The starting design was a 121-residue nanobody directed against ribosomal protein L30E from Oscillospiraceae. All structures and binding effects described here were predicted by computation, and none was measured.

Target sequence: MSVSKEKLFGLLTICRKAGRMTMGFDSVKESILTDKAKAVFLASDISAKTEKEVRFFADQKAVPVHCIDATIAEIEFSVGRKAGVIGICDEGFAKKLTELIG

Starting nanobody sequence: QVQLQESGGGLVQAGGSLRLSCAASGRIFSLLSMGWYRQAPGKERELVATILDDGSTFYADSVRGRFTIARDNAKNTVYLQMNSLNPEDTAVYYCNALNFDGSPGEFEDYWGQGTQVTVSS

Predicted starting complex, target first:
């Protein structure tokens, strides 16, 4: 695993512990619609249907959506919960995560 | 295993300052982050500040501009300079470190035992 991927998982863990992360379609959708989400990150193996639905709501609120090089299983292993869709509710964390996937 | 040793807590009057230190020792492979969380009575533990191995910093909104986190990678030590303290900063402050334990995709959280910070009005 590259150093960038290690840092990605580490930063996601920090975001969860800090209370700055939502996980799962319903929670992330709510965070987008209530203007809390600053960026959305998608697991590499989510369904095309889920990706389309997430992008629909995110585009309405001009929230950036990024794909990450991590499966749902890899996210669960590192952050302790299955999530195909992750919302980041802090501008600083969102910026750093975006830089790591660049 | 990694051990975290905190120091620098205590009693201080509102408007005062404290500097917390936390040194990591033991089987350190790669410390991605070091930082501070705090827990007041009856509340959940919350982030105060964290600093990554590349120097990137993140702060809780409640402490931004008043607290400064810094890291000495050669000593595996993190510092928290706390200025303009107010009674709402009263809590047990816990040092945290995220260490890569040599297994791909795995990080281990380590926590100090905590140091009390009390800010009197």

Residues are numbered sequentially along each chain, without an antibody numbering scheme. The nanobody lay across a largely helical surface of the target. Its Leu32 and Ser33 (CDR1) and Leu98, Phe100 and Phe107 (CDR3) covered the target helix running through Glu6, Lys7, Gly10 and Ile14. Binder Tyr37, Asn96 and Asp109 gathered around target Lys17. In CDR2, Phe58 rested on target Gly92, Phe93 and Lys96, while Asp53 and Asp54 formed salt bridges to target Lys7, with Asp54 also reaching Lys96.

## Variant 1: N96D

Asn96, in CDR3, was hydrogen-bonded to target Lys17. Its replacement by aspartate scored above the starting design, and this variant became the working design. The hydrogen bond turned into a salt bridge, and binder Tyr37 gained contact with target Ala18. Aspartate probably helped by offering the lysine an opposite charge with almost no change in shape.

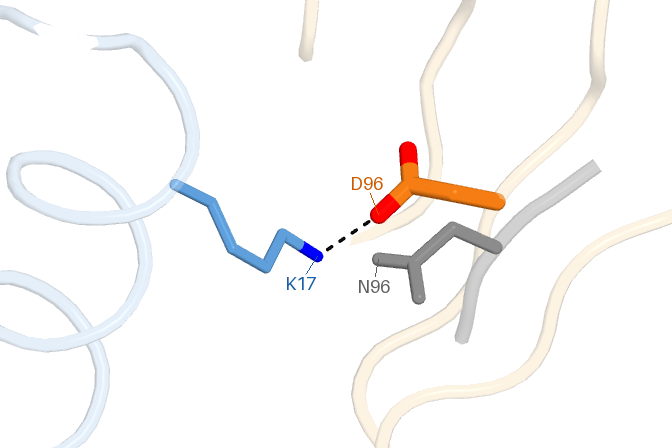
N96D beside target Lys17, with the old side chain in gray, the new one in orange and the target residue in blue. In every panel, a dashed line is a polar contact in that particular model; only those that persist from model to model count as bonds in the text.

## Variant 2: E108Y

Glu108, in CDR3, had no steady contact with the target. Tyrosine here scored about level with the working design and was not kept. The ring found no lasting partner either, which probably explained the indifference.

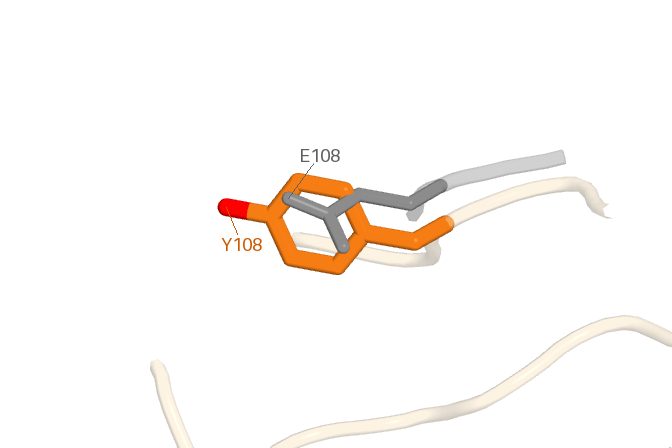
E108Y, with no target residue near enough to be drawn.

## Variant 3: L31I

This substitution changed CDR1 Leu31, which did not consistently touch the target. The score was essentially unchanged, so leucine stayed. Isoleucine, similar in size and hydrophobicity, likewise remained clear of the interface.

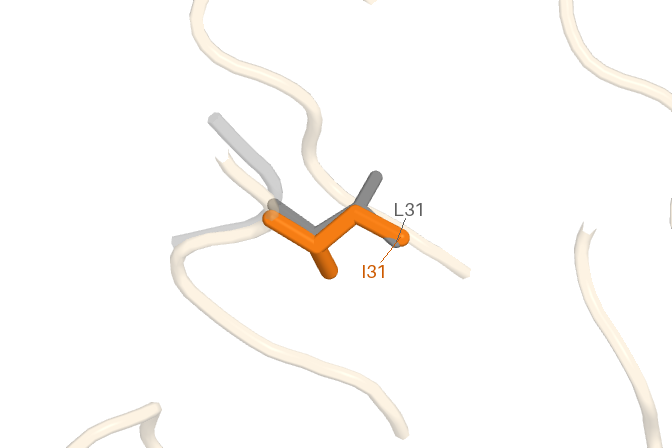
L31I, with no target residue within drawing range.

## Variant 4: T50W

In the working design, CDR2 Thr50 lay against target Phe93. With tryptophan in its place, the variant scored far below and was discarded. No reliable binding pose emerged, suggesting that the large indole could not fit where threonine had sat.

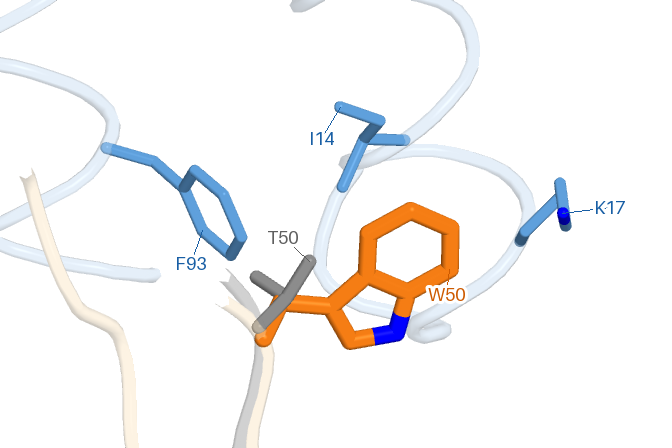
T50W with target Ile14, Lys17 and Phe93.

## Variant 5: T50S/L52I

Two CDR2 residues changed together: Thr50, next to target Phe93, and Leu52, next to target Lys96. The pair scored below the working design and was dropped. Ser50 left Phe93 and only grazed target Ile14, whereas Ile52 kept Lys96 and added target Leu11. Losing the threonine methyl group may have loosened the packing, although the two effects could not be separated.

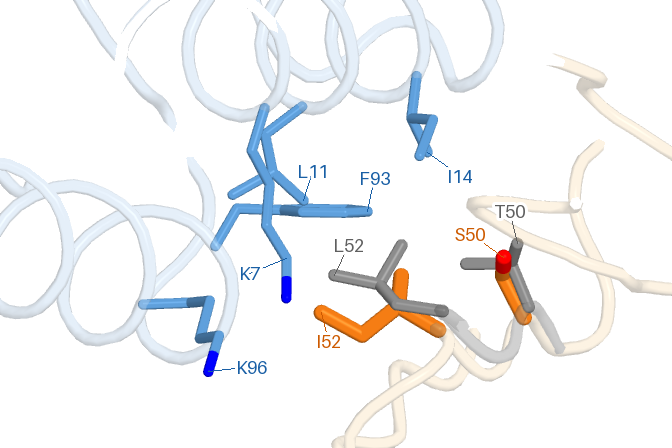
T50S/L52I with target Lys7, Leu11, Ile14, Phe93 and Lys96.

## Variant 6: F58S/F100G

Phe58 in CDR2 covered target Gly92, Phe93 and Lys96, and Phe100 in CDR3 leaned on target Glu6. This variant fell far below the working design and was rejected. The complex could not be modelled with confidence. Removing both rings plausibly cost too much packing surface, and glycine may also have loosened the loop.

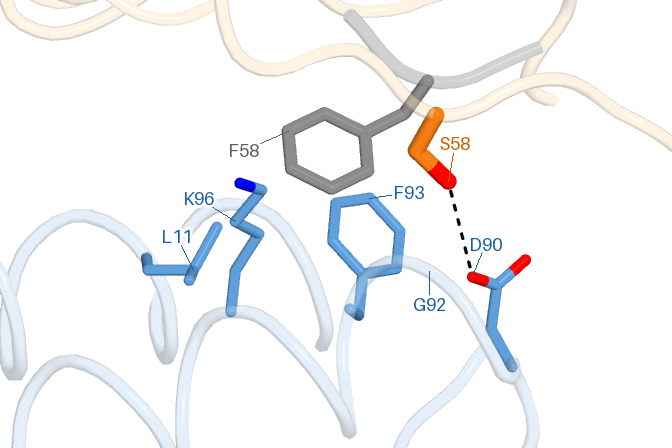
F58S with target Leu11, Asp90, Gly92, Phe93 and Lys96.

## Variant 7: L32F/N99V

Leu32 in CDR1 now touched target Gly10, while Asn99 in CDR3 had no steady partner. The double substitution scored above the working design and replaced it. Phe32 spread across target Lys7, Gly10, Leu11 and Ile14, and Val99 stayed off the target. Meanwhile, binder Ser33, Leu52 and Asp53 lost their respective contacts with target Ile14, Lys96 and Lys7. Glycine leaves room on a helix for a flat ring, making Phe32 a plausible source of the gain, but Val99 could have contributed through loop shape.

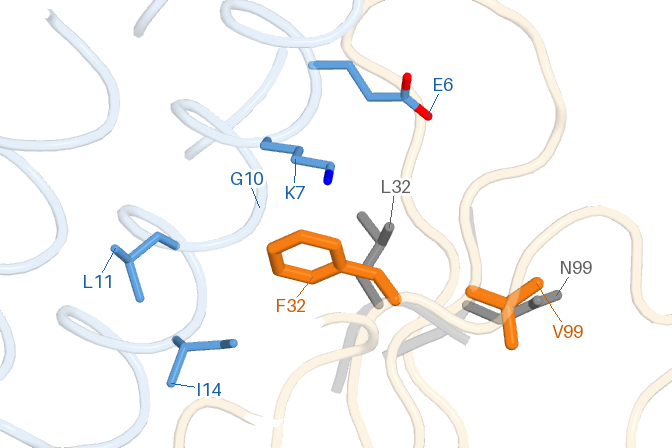
L32F/N99V with target Glu6, Lys7, Gly10, Leu11 and Ile14.

## Variant 8: E106A

Glu106, in CDR3, rested against target Phe77. Alanine made no appreciable difference to the score and was not adopted. It only brushed Phe77, so the longer side chain's contact apparently contributed little.

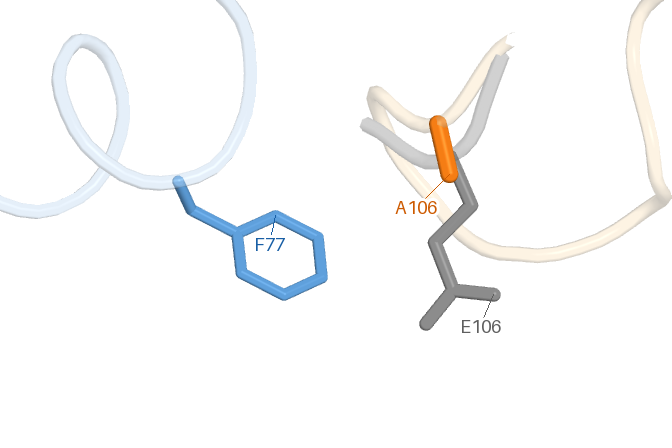
E106A beside target Phe77.

## Variant 9: F100A

Phe100, the CDR3 residue leaning on target Glu6, was changed to alanine. The variant scored on a par with the working design, which was retained. Ala100 hardly reached Glu6, implying that this ring was dispensable. In hindsight, the result for variant 6 more likely reflected the loss of Phe58 or the flexibility of glycine.

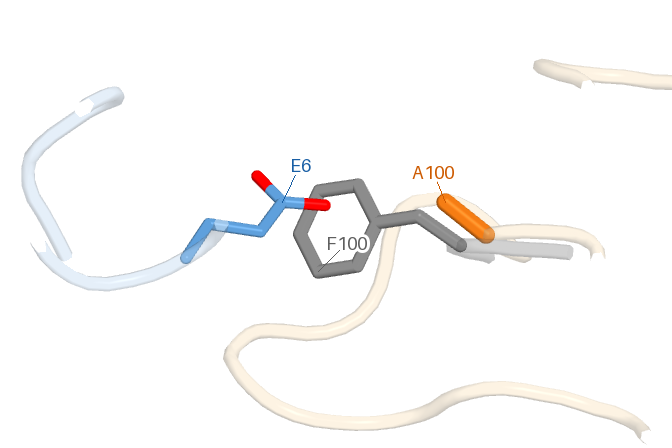
F100A beside target Glu6.

## Variant 10: F32L/F107K

Phe32 in CDR1 spanned target Lys7, Gly10, Leu11 and Ile14, and Phe107 in CDR3 lay over target Glu6, Phe9 and Gly10. Changing both scored below the working design, and neither substitution was kept. Leu32 reached only Gly10 and Ile14. Lys107 touched Gly10 and target Thr13, hydrogen-bonding to Thr13 and the backbone of target Ser78.

Binder Leu52 and Asp53 recovered their lysine contacts, but Gly105 lost its backbone hydrogen bond to target Ser78, and Glu106 left target Phe77. The new polar contacts apparently did not compensate for the lost aromatic packing, though the cost could not be assigned to either ring.

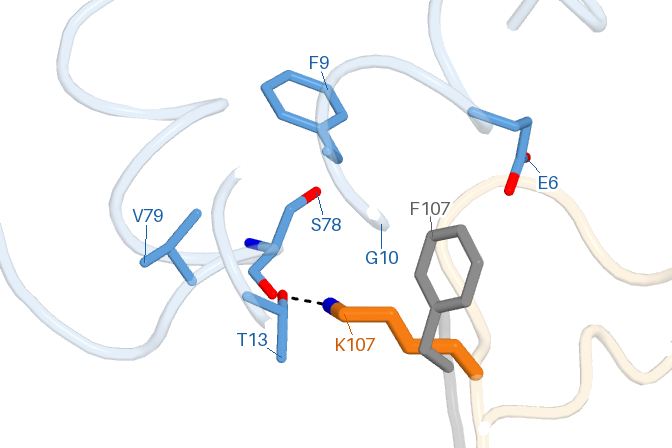
F107K with target Glu6, Phe9, Gly10, Thr13, Ser78 and Val79.

## Variant 11: D101P

Asp101, in CDR3, made no persistent contact with the target. Proline scored above the working design and was carried forward. Pro101 itself only skimmed target Glu6. However, binder Leu52 regained target Lys96, Asp53 restored its salt bridge to target Lys7, and Phe100 also reached Lys7. Binder Leu98 and Pro104 lost contact with target Gly10 and Met1, respectively. The benefit was probably indirect, from stiffening the loop or removing a negative charge near Glu6.

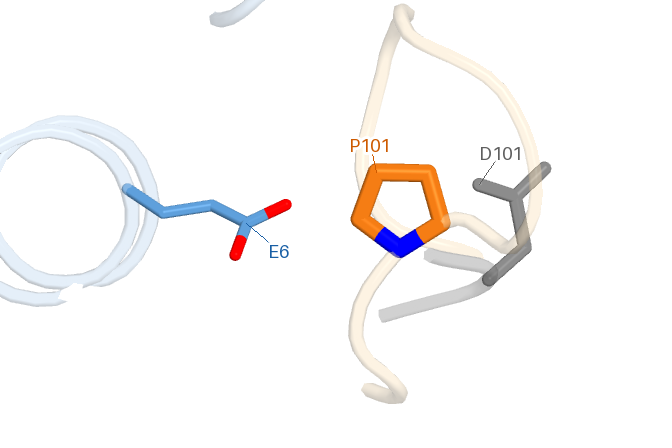
D101P beside target Glu6.

## Variant 12: S33L

Ser33, in CDR1, made only marginal contact with target Ile14. The leucine variant scored far below the working design and was set aside. It yielded no dependable pose, suggesting that there was little room for a larger side chain against this helix.

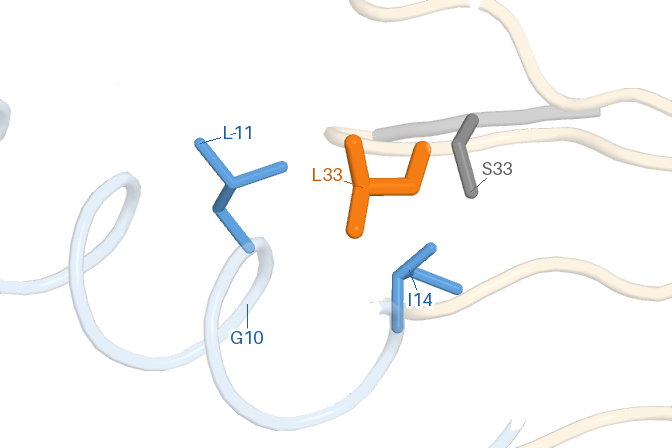
S33L with target Gly10, Leu11 and Ile14.

## Variant 13: T50L

CDR2 Thr50, still against target Phe93, was changed to leucine. This scored below the working design, so threonine remained. Leu50 kept Phe93 and added target Ile14, and the contacts alone did not explain the decline. Taken with the tryptophan and serine variants, the result suggested a space suited to threonine's size and branching.

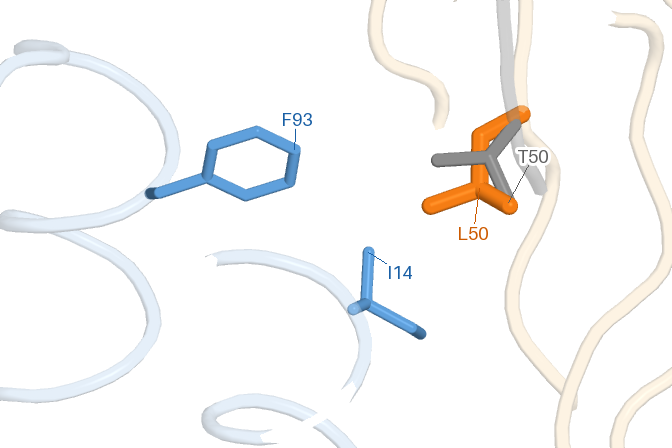
T50L with target Ile14 and Phe93.

## Variant 14: D53E/P104V

Asp53 in CDR2 formed a salt bridge with target Lys7, and Pro104 in CDR3 sat against target Phe77. Together the substitutions scored below the working design and were not retained. Glu53 and Val104 preserved those interactions, although binder Thr50 lost target Phe93. A longer acid or a less constrained loop may have shifted the fit, but the contacts gave no clear answer.

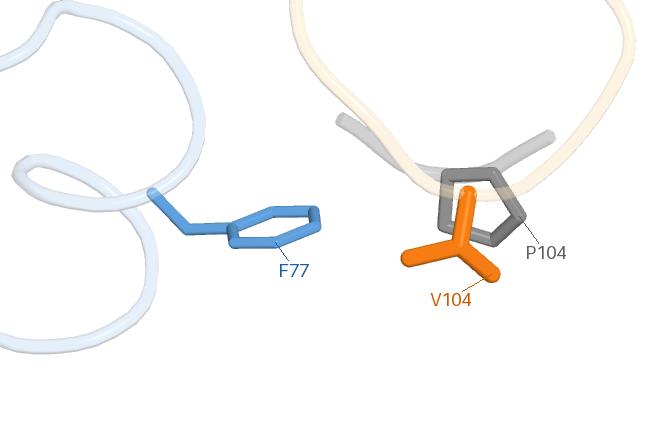
P104V beside target Phe77.

## Variant 15: L98Y

Leu98, in CDR3, nestled against target Thr13 and Ile14. Tyrosine put the score far below that of the working design and was rejected. Tyr98 kept both contacts and added target Gly10, while binder Tyr37 gained target Ala18. Wider contact was thus no guarantee of better predicted binding; the bulkier, more polar side chain may have fitted poorly.

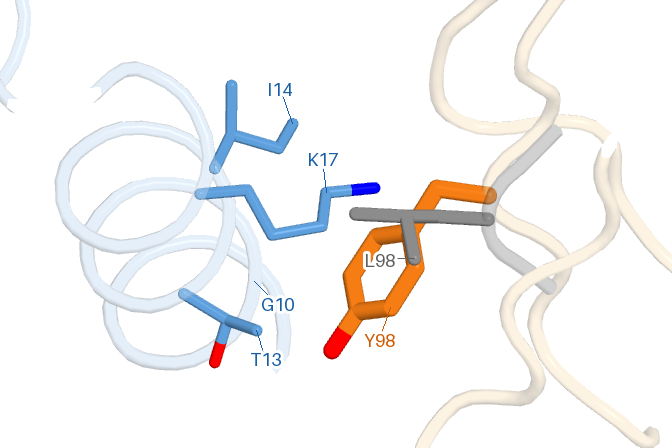
L98Y with target Gly10, Thr13, Ile14 and Lys17.

## Variant 16: F58E

Glutamate replaced CDR2 Phe58, the ring over target Gly92, Phe93 and Lys96. The variant scored far below the working design and went no further. Glu58 touched the same residues and formed a salt bridge with Lys96, but it lay close to the like-charged target Asp90. Binder Asp54 lost its own bridge to Lys96, Phe100 left target Lys7, and Leu52 gained target Leu11. The acid seemed to have traded one salt bridge for another while adding repulsion and giving up aromatic packing.

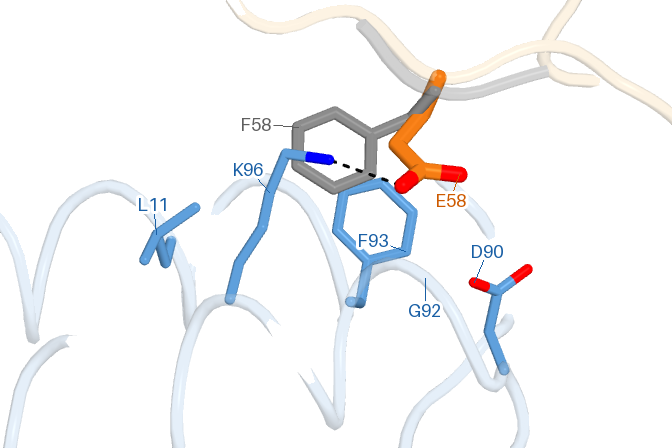
F58E with target Leu11, Asp90, Gly92, Phe93 and Lys96.

## Variant 17: S56N/L98V

Ser56 in CDR2 was hydrogen-bonded to target Lys96, and Leu98 in CDR3 contacted target Thr13 and Ile14. This combination was far below the working design in score and was discarded. Asn56 touched Lys96 without the hydrogen bond, and Val98 retained only Ile14. Binder Ser33, Tyr37 and Asp96 gained packing on target Ile14, Ala18 and Lys17, respectively. Either the missing hydrogen bond or the shorter reach of valine could have outweighed those gains.

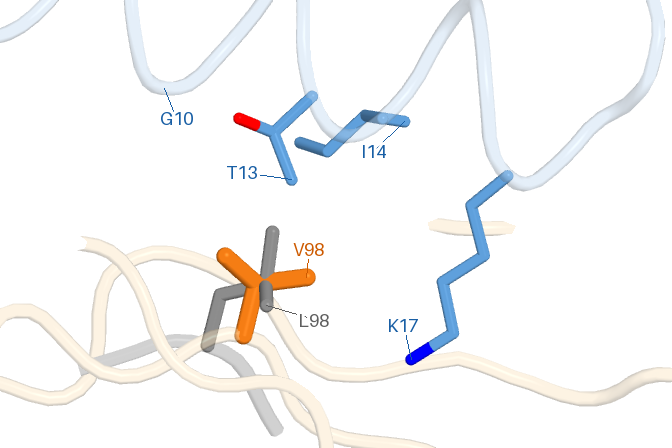
L98V with target Gly10, Thr13, Ile14 and Lys17.

## Variant 18: F58L/G105S

Phe58 in CDR2 covered target Gly92, Phe93 and Lys96, while Gly105 in CDR3 lightly touched target Phe77 and Ser78. The variant scored far below the working design, which again stood. Leu58 held only Phe93, and Ser105 contacted target Met1. Binder Thr50 lost Phe93, and Phe100 lost target Lys7. Reduced coverage at position 58 was a likely cause, consistent with the other variants lacking this ring, although serine may also have altered CDR3.

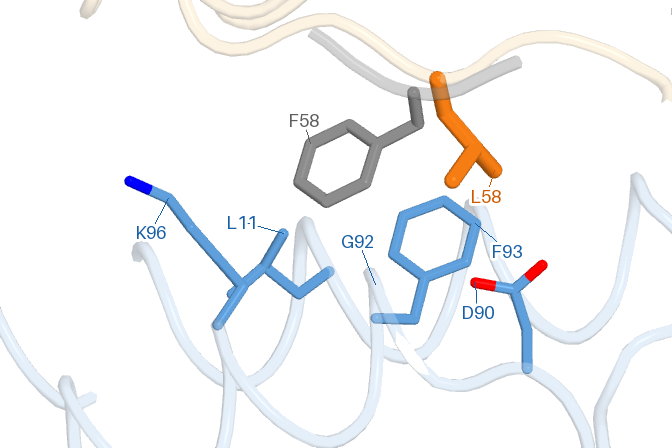
F58L with target Leu11, Asp90, Gly92, Phe93 and Lys96.

## Final design and target preferences

The best design was variant 11, carrying L32F/N96D/N99V/D101P. It scored far above the starting design, and its interface was predicted with confidence.

Final nanobody sequence: QVQLQESGGGLVQAGGSLRLSCAASGRIFSLFSMGWYRQAPGKERELVATILDDGSTFYADSVRGRFTIARDNAKNTVYLQMNSLNPEDTAVYYCDALVFPGSPGEFEDYWGQGTQVTVSS

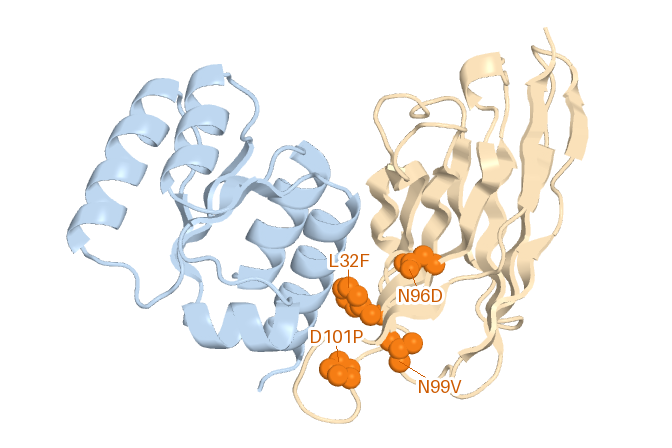
The final complex, with the target in pale blue, the binder in pale orange and side chains that differ from the start as orange spheres.

The predictions favored aromatic cover over the target's helical glycines: binder Phe58 over Gly92 and Phe93, and, on evidence from paired substitutions, Phe32 and Phe107 around Gly10. They also favored acids facing the target's lysines, with binder Asp96 and Asp109 at Lys17, Asp53 at Lys7 and Asp54 at Lys96. Of these, only Asp96 was tested alone. Binder Ser56 added a hydrogen bond to Lys96, and proline was preferred at position 101 despite making little direct contact.

Near target Ile14 and Phe93, the predictions favored the existing small to medium side chains of binder Ser33, Thr50 and Leu98. They argued against enlarging these residues, removing the Phe58 ring or placing an acid near target Asp90. Binder positions 31, 100, 106 and 108 tolerated the single substitutions tried, with no predicted gain.